A binder for this site has to fit a chemically mixed surface: a cysteine-bearing loop, glycine-rich stretches with little side chain to grip, and a helix where hydrophobic residues sit among charges. The target is a glutaredoxin domain-containing protein from Planococcus antarcticus, and the binder is a nanobody, numbered sequentially along its chain. Every structure and outcome here is a computed prediction, untested by experiment.

Target sequence: MKISVYTQTGCGPCKLFKMWLRVEEILYEEKNISENKDYLEEFLAFKAKGVPFTLIEEEGHQTQYVGATSTLKNELRRRKEAKQPKL

Starting nanobody: QVQLQESGGGLVQAGGSLRLSCAASGRTFSIDIMGWYRQAPGKERELVATIDRGGVTEYADSVRGRFTIARDNAKNTVYLQMNSLNPEDTAVYYCNAQILNPREDVYDFYWGQGTQVTVSS

The predicted pose of the binder on its target:
Amino acid sequence: MKISVYTQTGCGPCKLFKMWLRVEEILYEEKNISENKDYLEEFLAFKAKGVPFTLIEEEGHQTQYVGATSTLKNELRRRKEAKQPKL
Amino acid sequence: QVQLQESGGGLVQAGGSLRLSCAASGRTFSIDIMGWYRQAPGKERELVATIDRGGVTEYADSVRGRFTIARDNAKNTVYLQMNSLNPEDTAVYYCNAQILNPREDVYDFYWGQGTQVTVSS
């Protein structure tokens, strides 16, 4: 499972979401669109309406989430739990 | 909803100056950040400058010291003063507005249609 989070400098929701990901021990790649024009172009190509914008890639499938919503956070926890070894 | 209209683009000689304007309409009281982005032919769109409601600014390194962003909250307008222009500044310049959506914990982005700036050598 690969998680990419598109962010920008000065984005409060982005900062809080990154902190939440760190606390939950969820590995992700930050793609700051303020600092890298390639990331800005990728972000615009998705036609995402804002930041943070999260891309989850797993088993050849791609799922997109806009914002640090409870729906996204619940899904990330569910996927993290499914990856753990059996009891 | 917010709509953005850029103006002030055109042709200018290298070393010259130009001032861009972007007027916002609609729910303008919600706008937190305004800014300018640009896209040269065959290249990626890139950040030029931003300004928040409190007047805090950020600039791309390539324009720092030459460009100045300013905001008139009463007119819901952002300006980009571009000095010491060179041919590498040739691009379509896009106005951007960002509105915090606390329900979804997201900054929603709004874009203008763009205005062409051409700097001849």

At the start, the nanobody's framework rests against the helix, while its CDR3 loop forms backbone hydrogen bonds with target K49, V51 and A68. Each variant is compared with the best design so far, the incumbent.

## Methionine at 109

What does F109->M do in CDR3? The ranking stays about the same. The phenylalanine touches target Q8, I33, F43, G50 and V51, whereas methionine keeps only F43 and V51, plus the backbone bond to K49. A flexible hydrophobic chain seems an adequate substitute, but the starting design remains the incumbent.

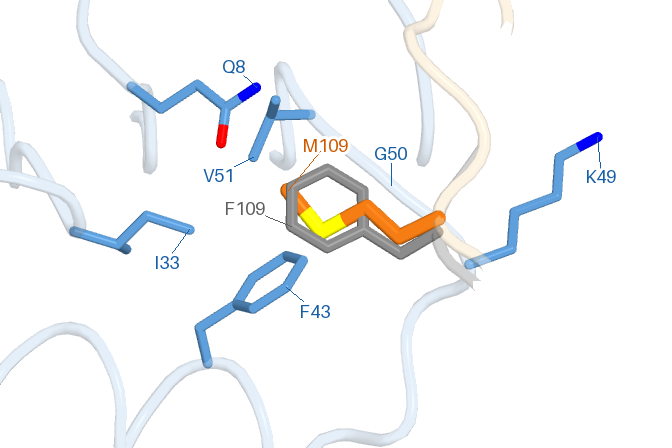
F109->M near target I33, F43 and V51, with the old side chain gray, the new one orange and target residues blue. Throughout, dashed lines are the polar contacts of just the one model drawn; some don't hold up in repeat predictions, and the text doesn't count them.

## The charge at 108

How does D108->M fare? Computed binding goes up, and this becomes the incumbent. Aspartate's salt bridge to target K49 gives way to methionine packing against that lysine, and binder E104 loses its own bridge to K49. Lysine's hydrocarbon stem may be a better handle than its charge, which water competes for.

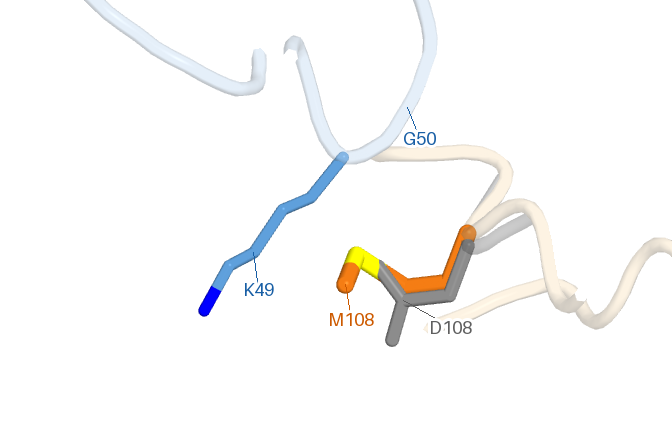
D108->M beside target K49 and G50.

## Three CDR3 positions

What comes of L100->W/E104->M/Y107->P? The variant ranks far lower and is dropped. No reliable pose emerges to compare with the old contacts at target C11, P13, V51, A68 and T69. Proline lacks a backbone NH and could disrupt the bond from 107 to V51, but no substitution can be singled out.

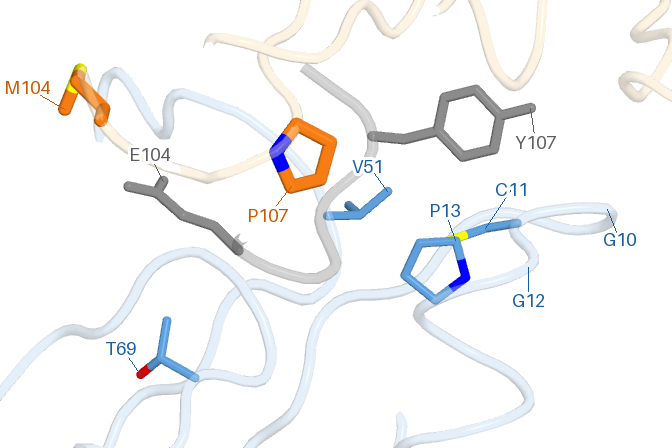
Y107->P and E104->M with target C11, P13, V51 and T69.

## Serine at 109

And F109->S? The modelled interaction gets much weaker, and the prediction cannot place the nanobody with confidence. Small, polar serine presumably cannot cover the hydrophobic patch at target F43 and V51 as phenylalanine or methionine does.

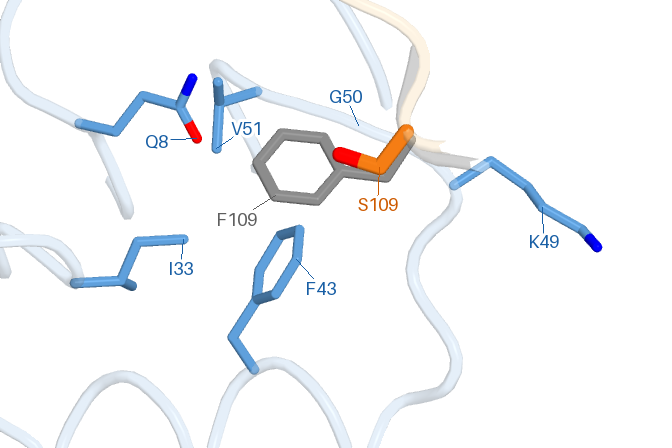
F109->S near target I33, F43 and V51.

## Hydrophobic exchanges

Does I33->L/Y107->F/F109->L matter? The ranking hardly moves, and the incumbent stays. Binder 33, in CDR1, loses its faint touch on target Q8. Positions 107 and 109 lose their packing but keep their backbone bonds to target V51 and K49, which may be what holds the loop.

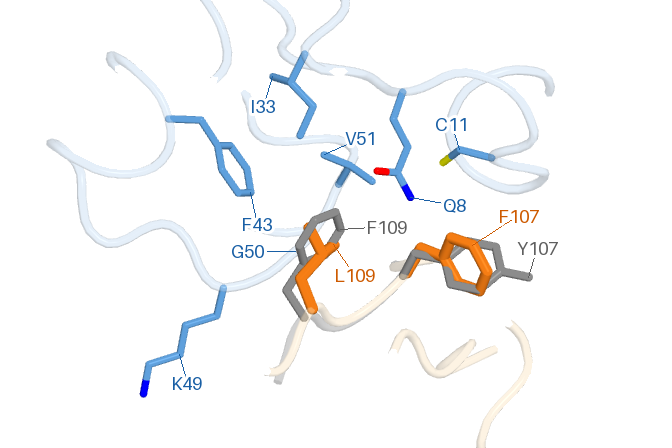
F109->L and Y107->F with target C11, F43, K49 and V51.

## Glycine at 107

What happens with Y107->G? Computed binding is essentially unchanged, so it is not adopted. Packing on target C11 and P13 disappears while the backbone bond to V51 survives, and binder I33 now meets target Q8 and G10. The tyrosine ring appears dispensable.

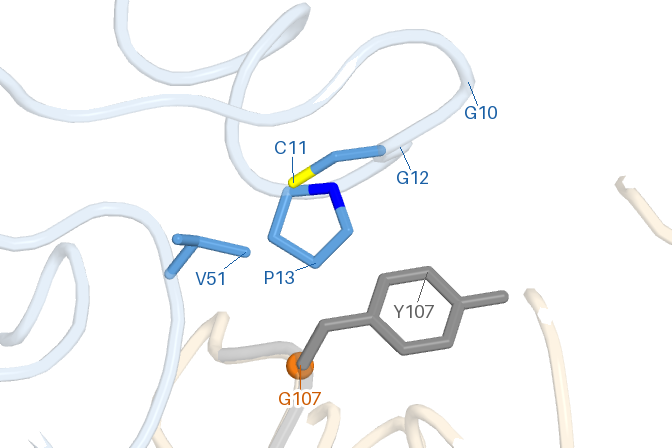
Y107->G beside target C11, P13 and V51.

## Along the loop

How about E104->L/D105->N/Y107->S? It ranks level with the incumbent, which stays. Positions 104 and 105 lose their charges but keep their backbone bonds to target A68, and asparagine adds another hydrogen bond there. Serine gives up the ring's packing while still bonding to target V51. This stretch seems to rely mainly on its backbone.

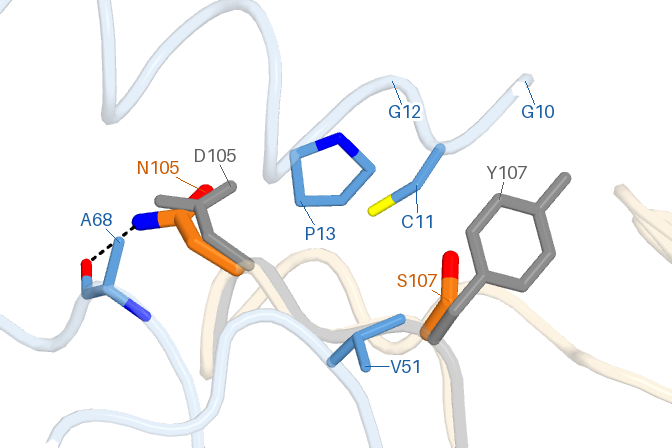
Y107->S and D105->N with target P13, V51 and A68.

## Around the target's V51

What follows from V106->L/Y107->E/F109->I? Computed binding goes down sharply, with no dependable pose. All three original residues contact target V51. A bulkier residue at 106, a charge at 107 or branching next to the backbone at 109 could each disturb that fit, and this variant cannot separate them.

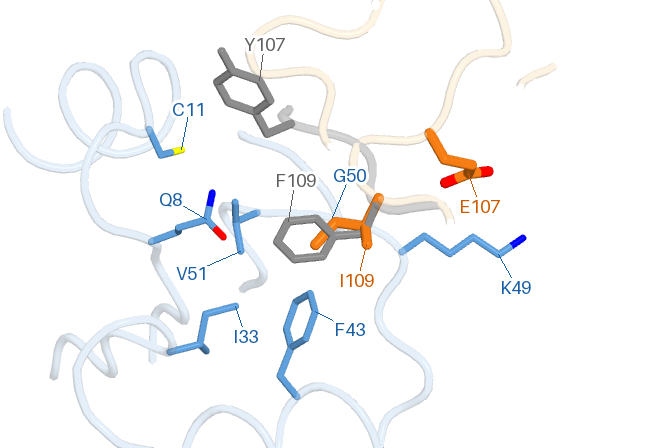
F109->I and Y107->E laid onto the earlier design's pose, near target C11, F43 and V51.

## Methionine beside methionine

What does F109->M do now that M108 is present? The variant ranks higher and becomes the incumbent. Methionine packs on target I33 and F43 and keeps the backbone bond to K49, while framework E44 gains contact with target K37. The contacts don't explain the gain, but the same substitution was neutral beside D108, so its value seems to depend on its neighbour.

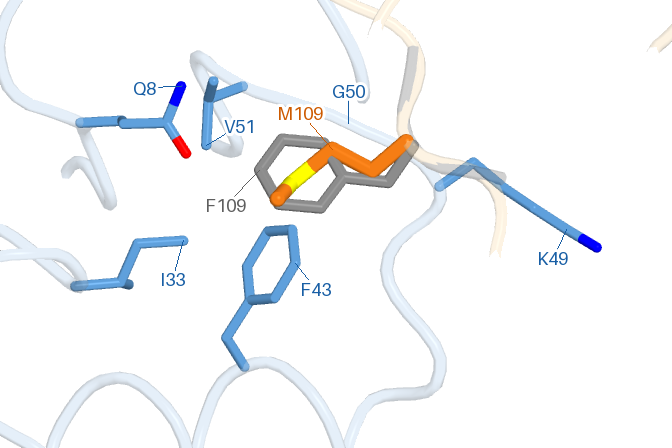
F109->M among target I33, F43, K49 and V51.

## Facing the cysteine loop

How does Q98->L/L100->W/Y107->A fare? The modelled interaction gets stronger, and all three substitutions carry forward. L98 trades a hydrogen bond to target Q8 for packing. W100 covers target C11, G12 and P13, where leucine reached only P13, and A107 keeps just the backbone bond to V51. Tryptophan may be taking over surface that tyrosine vacates, though no single substitution can claim the credit.

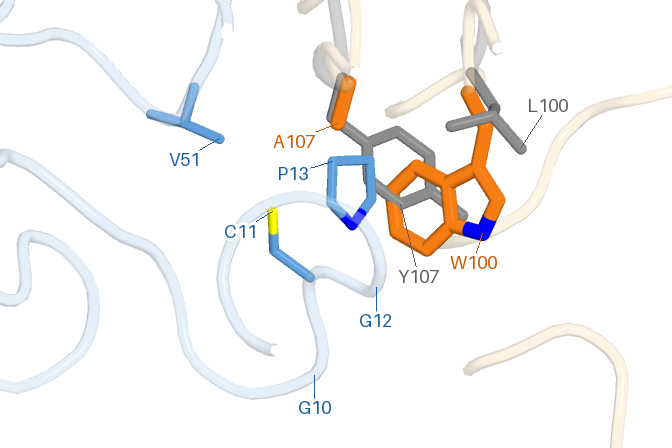
Y107->A and L100->W beside target C11, G12 and P13.

## Position 33 in CDR1

Does I33->M change anything? The ranking holds steady, and isoleucine stays. The side chain's contact shifts from target G10 to Q8, and binder D32 and N96 gain hydrogen bonds to target G12 and Q8. The added contacts bring no predicted benefit.

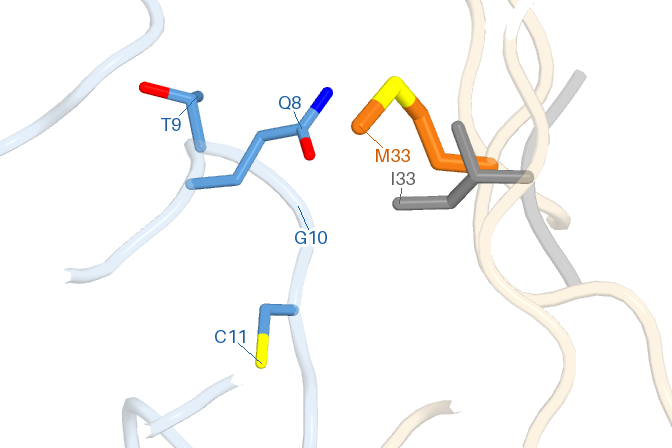
I33->M near target Q8 and G10.

## An isomer at 98

What about L98->I? It ranks far lower. Both isomers pack on target Q8, so the contacts offer no explanation. Isoleucine branches closer to the backbone, which may suit this spot poorly.

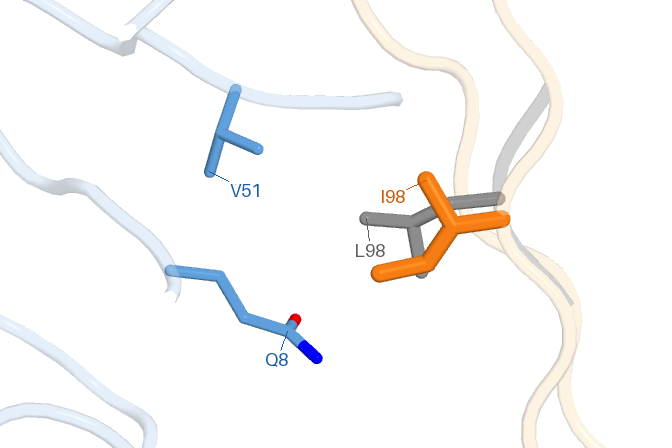
L98->I near target Q8 and V51.

## Histidine at 106

What is the effect of V106->H? Computed binding goes down. Valine rests on target G50, V51 and G67, while histidine keeps G67, reaches V66 and leaves the other two. Binder L98 also loses target Q8 in favor of C11 and V51. The larger, polar ring probably fits poorly where compact valine sits.

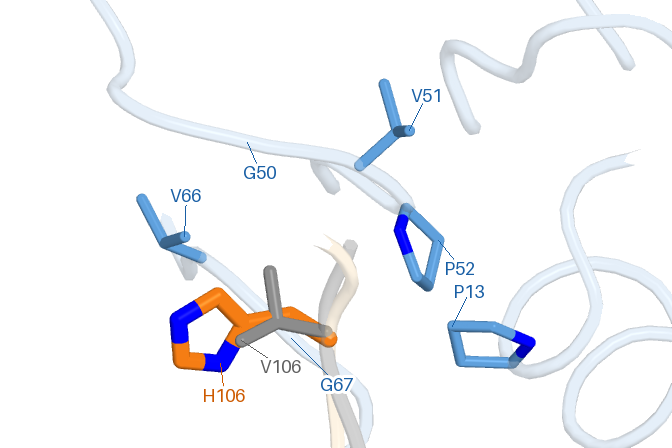
V106->H among target G50, V51, V66 and G67.

## Leucine at 105

How does D105->L compare? The modelled interaction is about as strong as before, and aspartate stays. Leucine preserves both the backbone bond and the packing with target A68, although binder V106 loses touch with target V51. Side-chain identity seems secondary at 105.

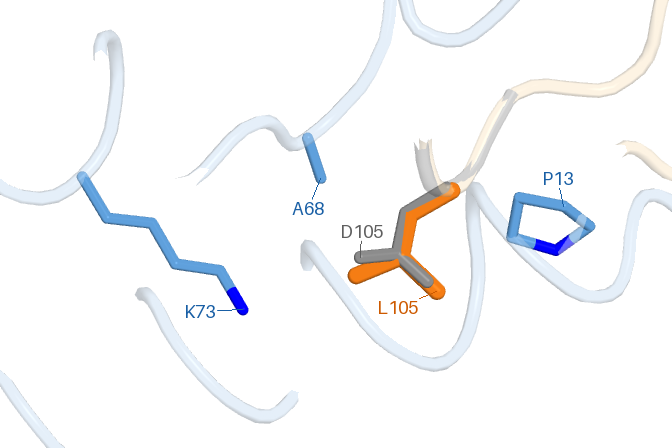
D105->L with target P13, A68 and K73.

## Tryptophan at 107

What does A107->W bring? Computed binding falls steeply. The new ring packs on target G10, C11 and P13 and keeps the backbone bond to V51, but binder I33 loses target G10 and W100 loses G12. Two tryptophans probably compete for the same small surface.

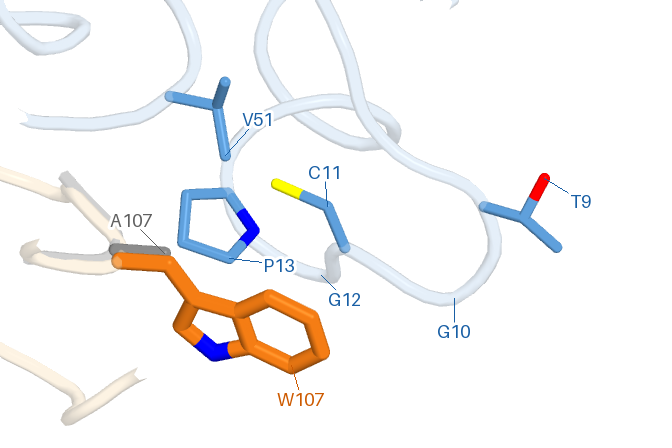
A107->W beside target G10, C11 and P13.

## Serine at 107

And A107->S? The variant ranks lower. Serine keeps the backbone bond to target V51 and adds contact with P13, while binder W100 reaches target L16. Serine was tolerated in an earlier variant carrying L100, so the cost may come from placing a hydroxyl in the more hydrophobic surroundings of L98 and W100.

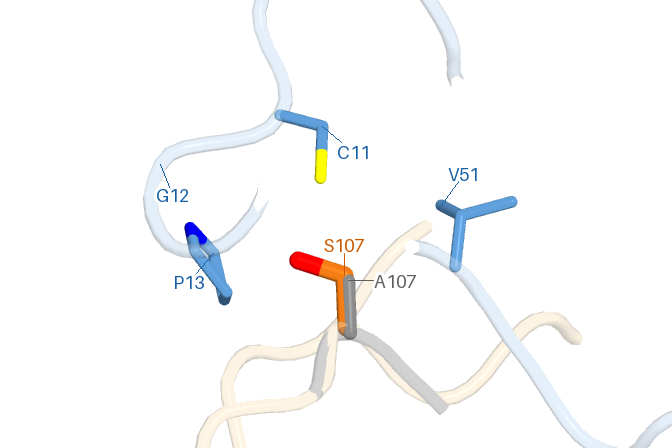
A107->S beside target C11, P13 and V51.

## What the target asks for

The best design carries Q98->L/L100->W/Y107->A/D108->M/F109->M. It ranks far higher than the start, with a confidently predicted interface.

Final nanobody: QVQLQESGGGLVQAGGSLRLSCAASGRTFSIDIMGWYRQAPGKERELVATIDRGGVTEYADSVRGRFTIARDNAKNTVYLQMNSLNPEDTAVYYCNALIWNPREDVAMMYWGQGTQVTVSS

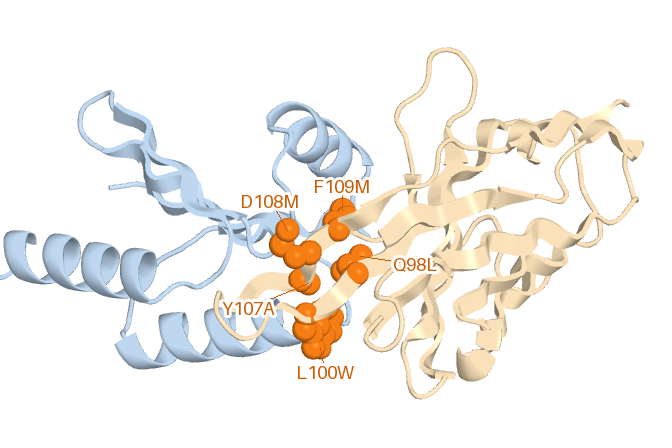
The final complex, with the target pale blue, the binder pale orange and side chains that differ from the start as orange spheres.

The predictions favor a CDR3 anchored by backbone hydrogen bonds, from 104 and 105 to target A68, from 107 to V51 and from 109 to K49. Around these they favor well-fitted hydrophobic side chains: leucine at 98 against target Q8, tryptophan at 100 over C11 to P13 paired with alanine at 107, and compact valine at 106. Methionine is preferred at 108 along target K49, and beside it at 109 against target I33, F43 and V51.

Binder positions 33, 104 and 105 look tolerant of the substitutions tried. Framework Y37, E44, R45, E46, L47 and W111 contact the target's helix and nearby S34, but were never varied.

The predictions argue against isoleucine at 98, histidine at 106, serine at 109, and either tryptophan or serine at 107 once W100 is present. Proline and glutamate at 107 are suspect, though tested only in combination. Extra contacts alone do not make a design rank higher here; the side chains appear to need to fit each other as well as the target.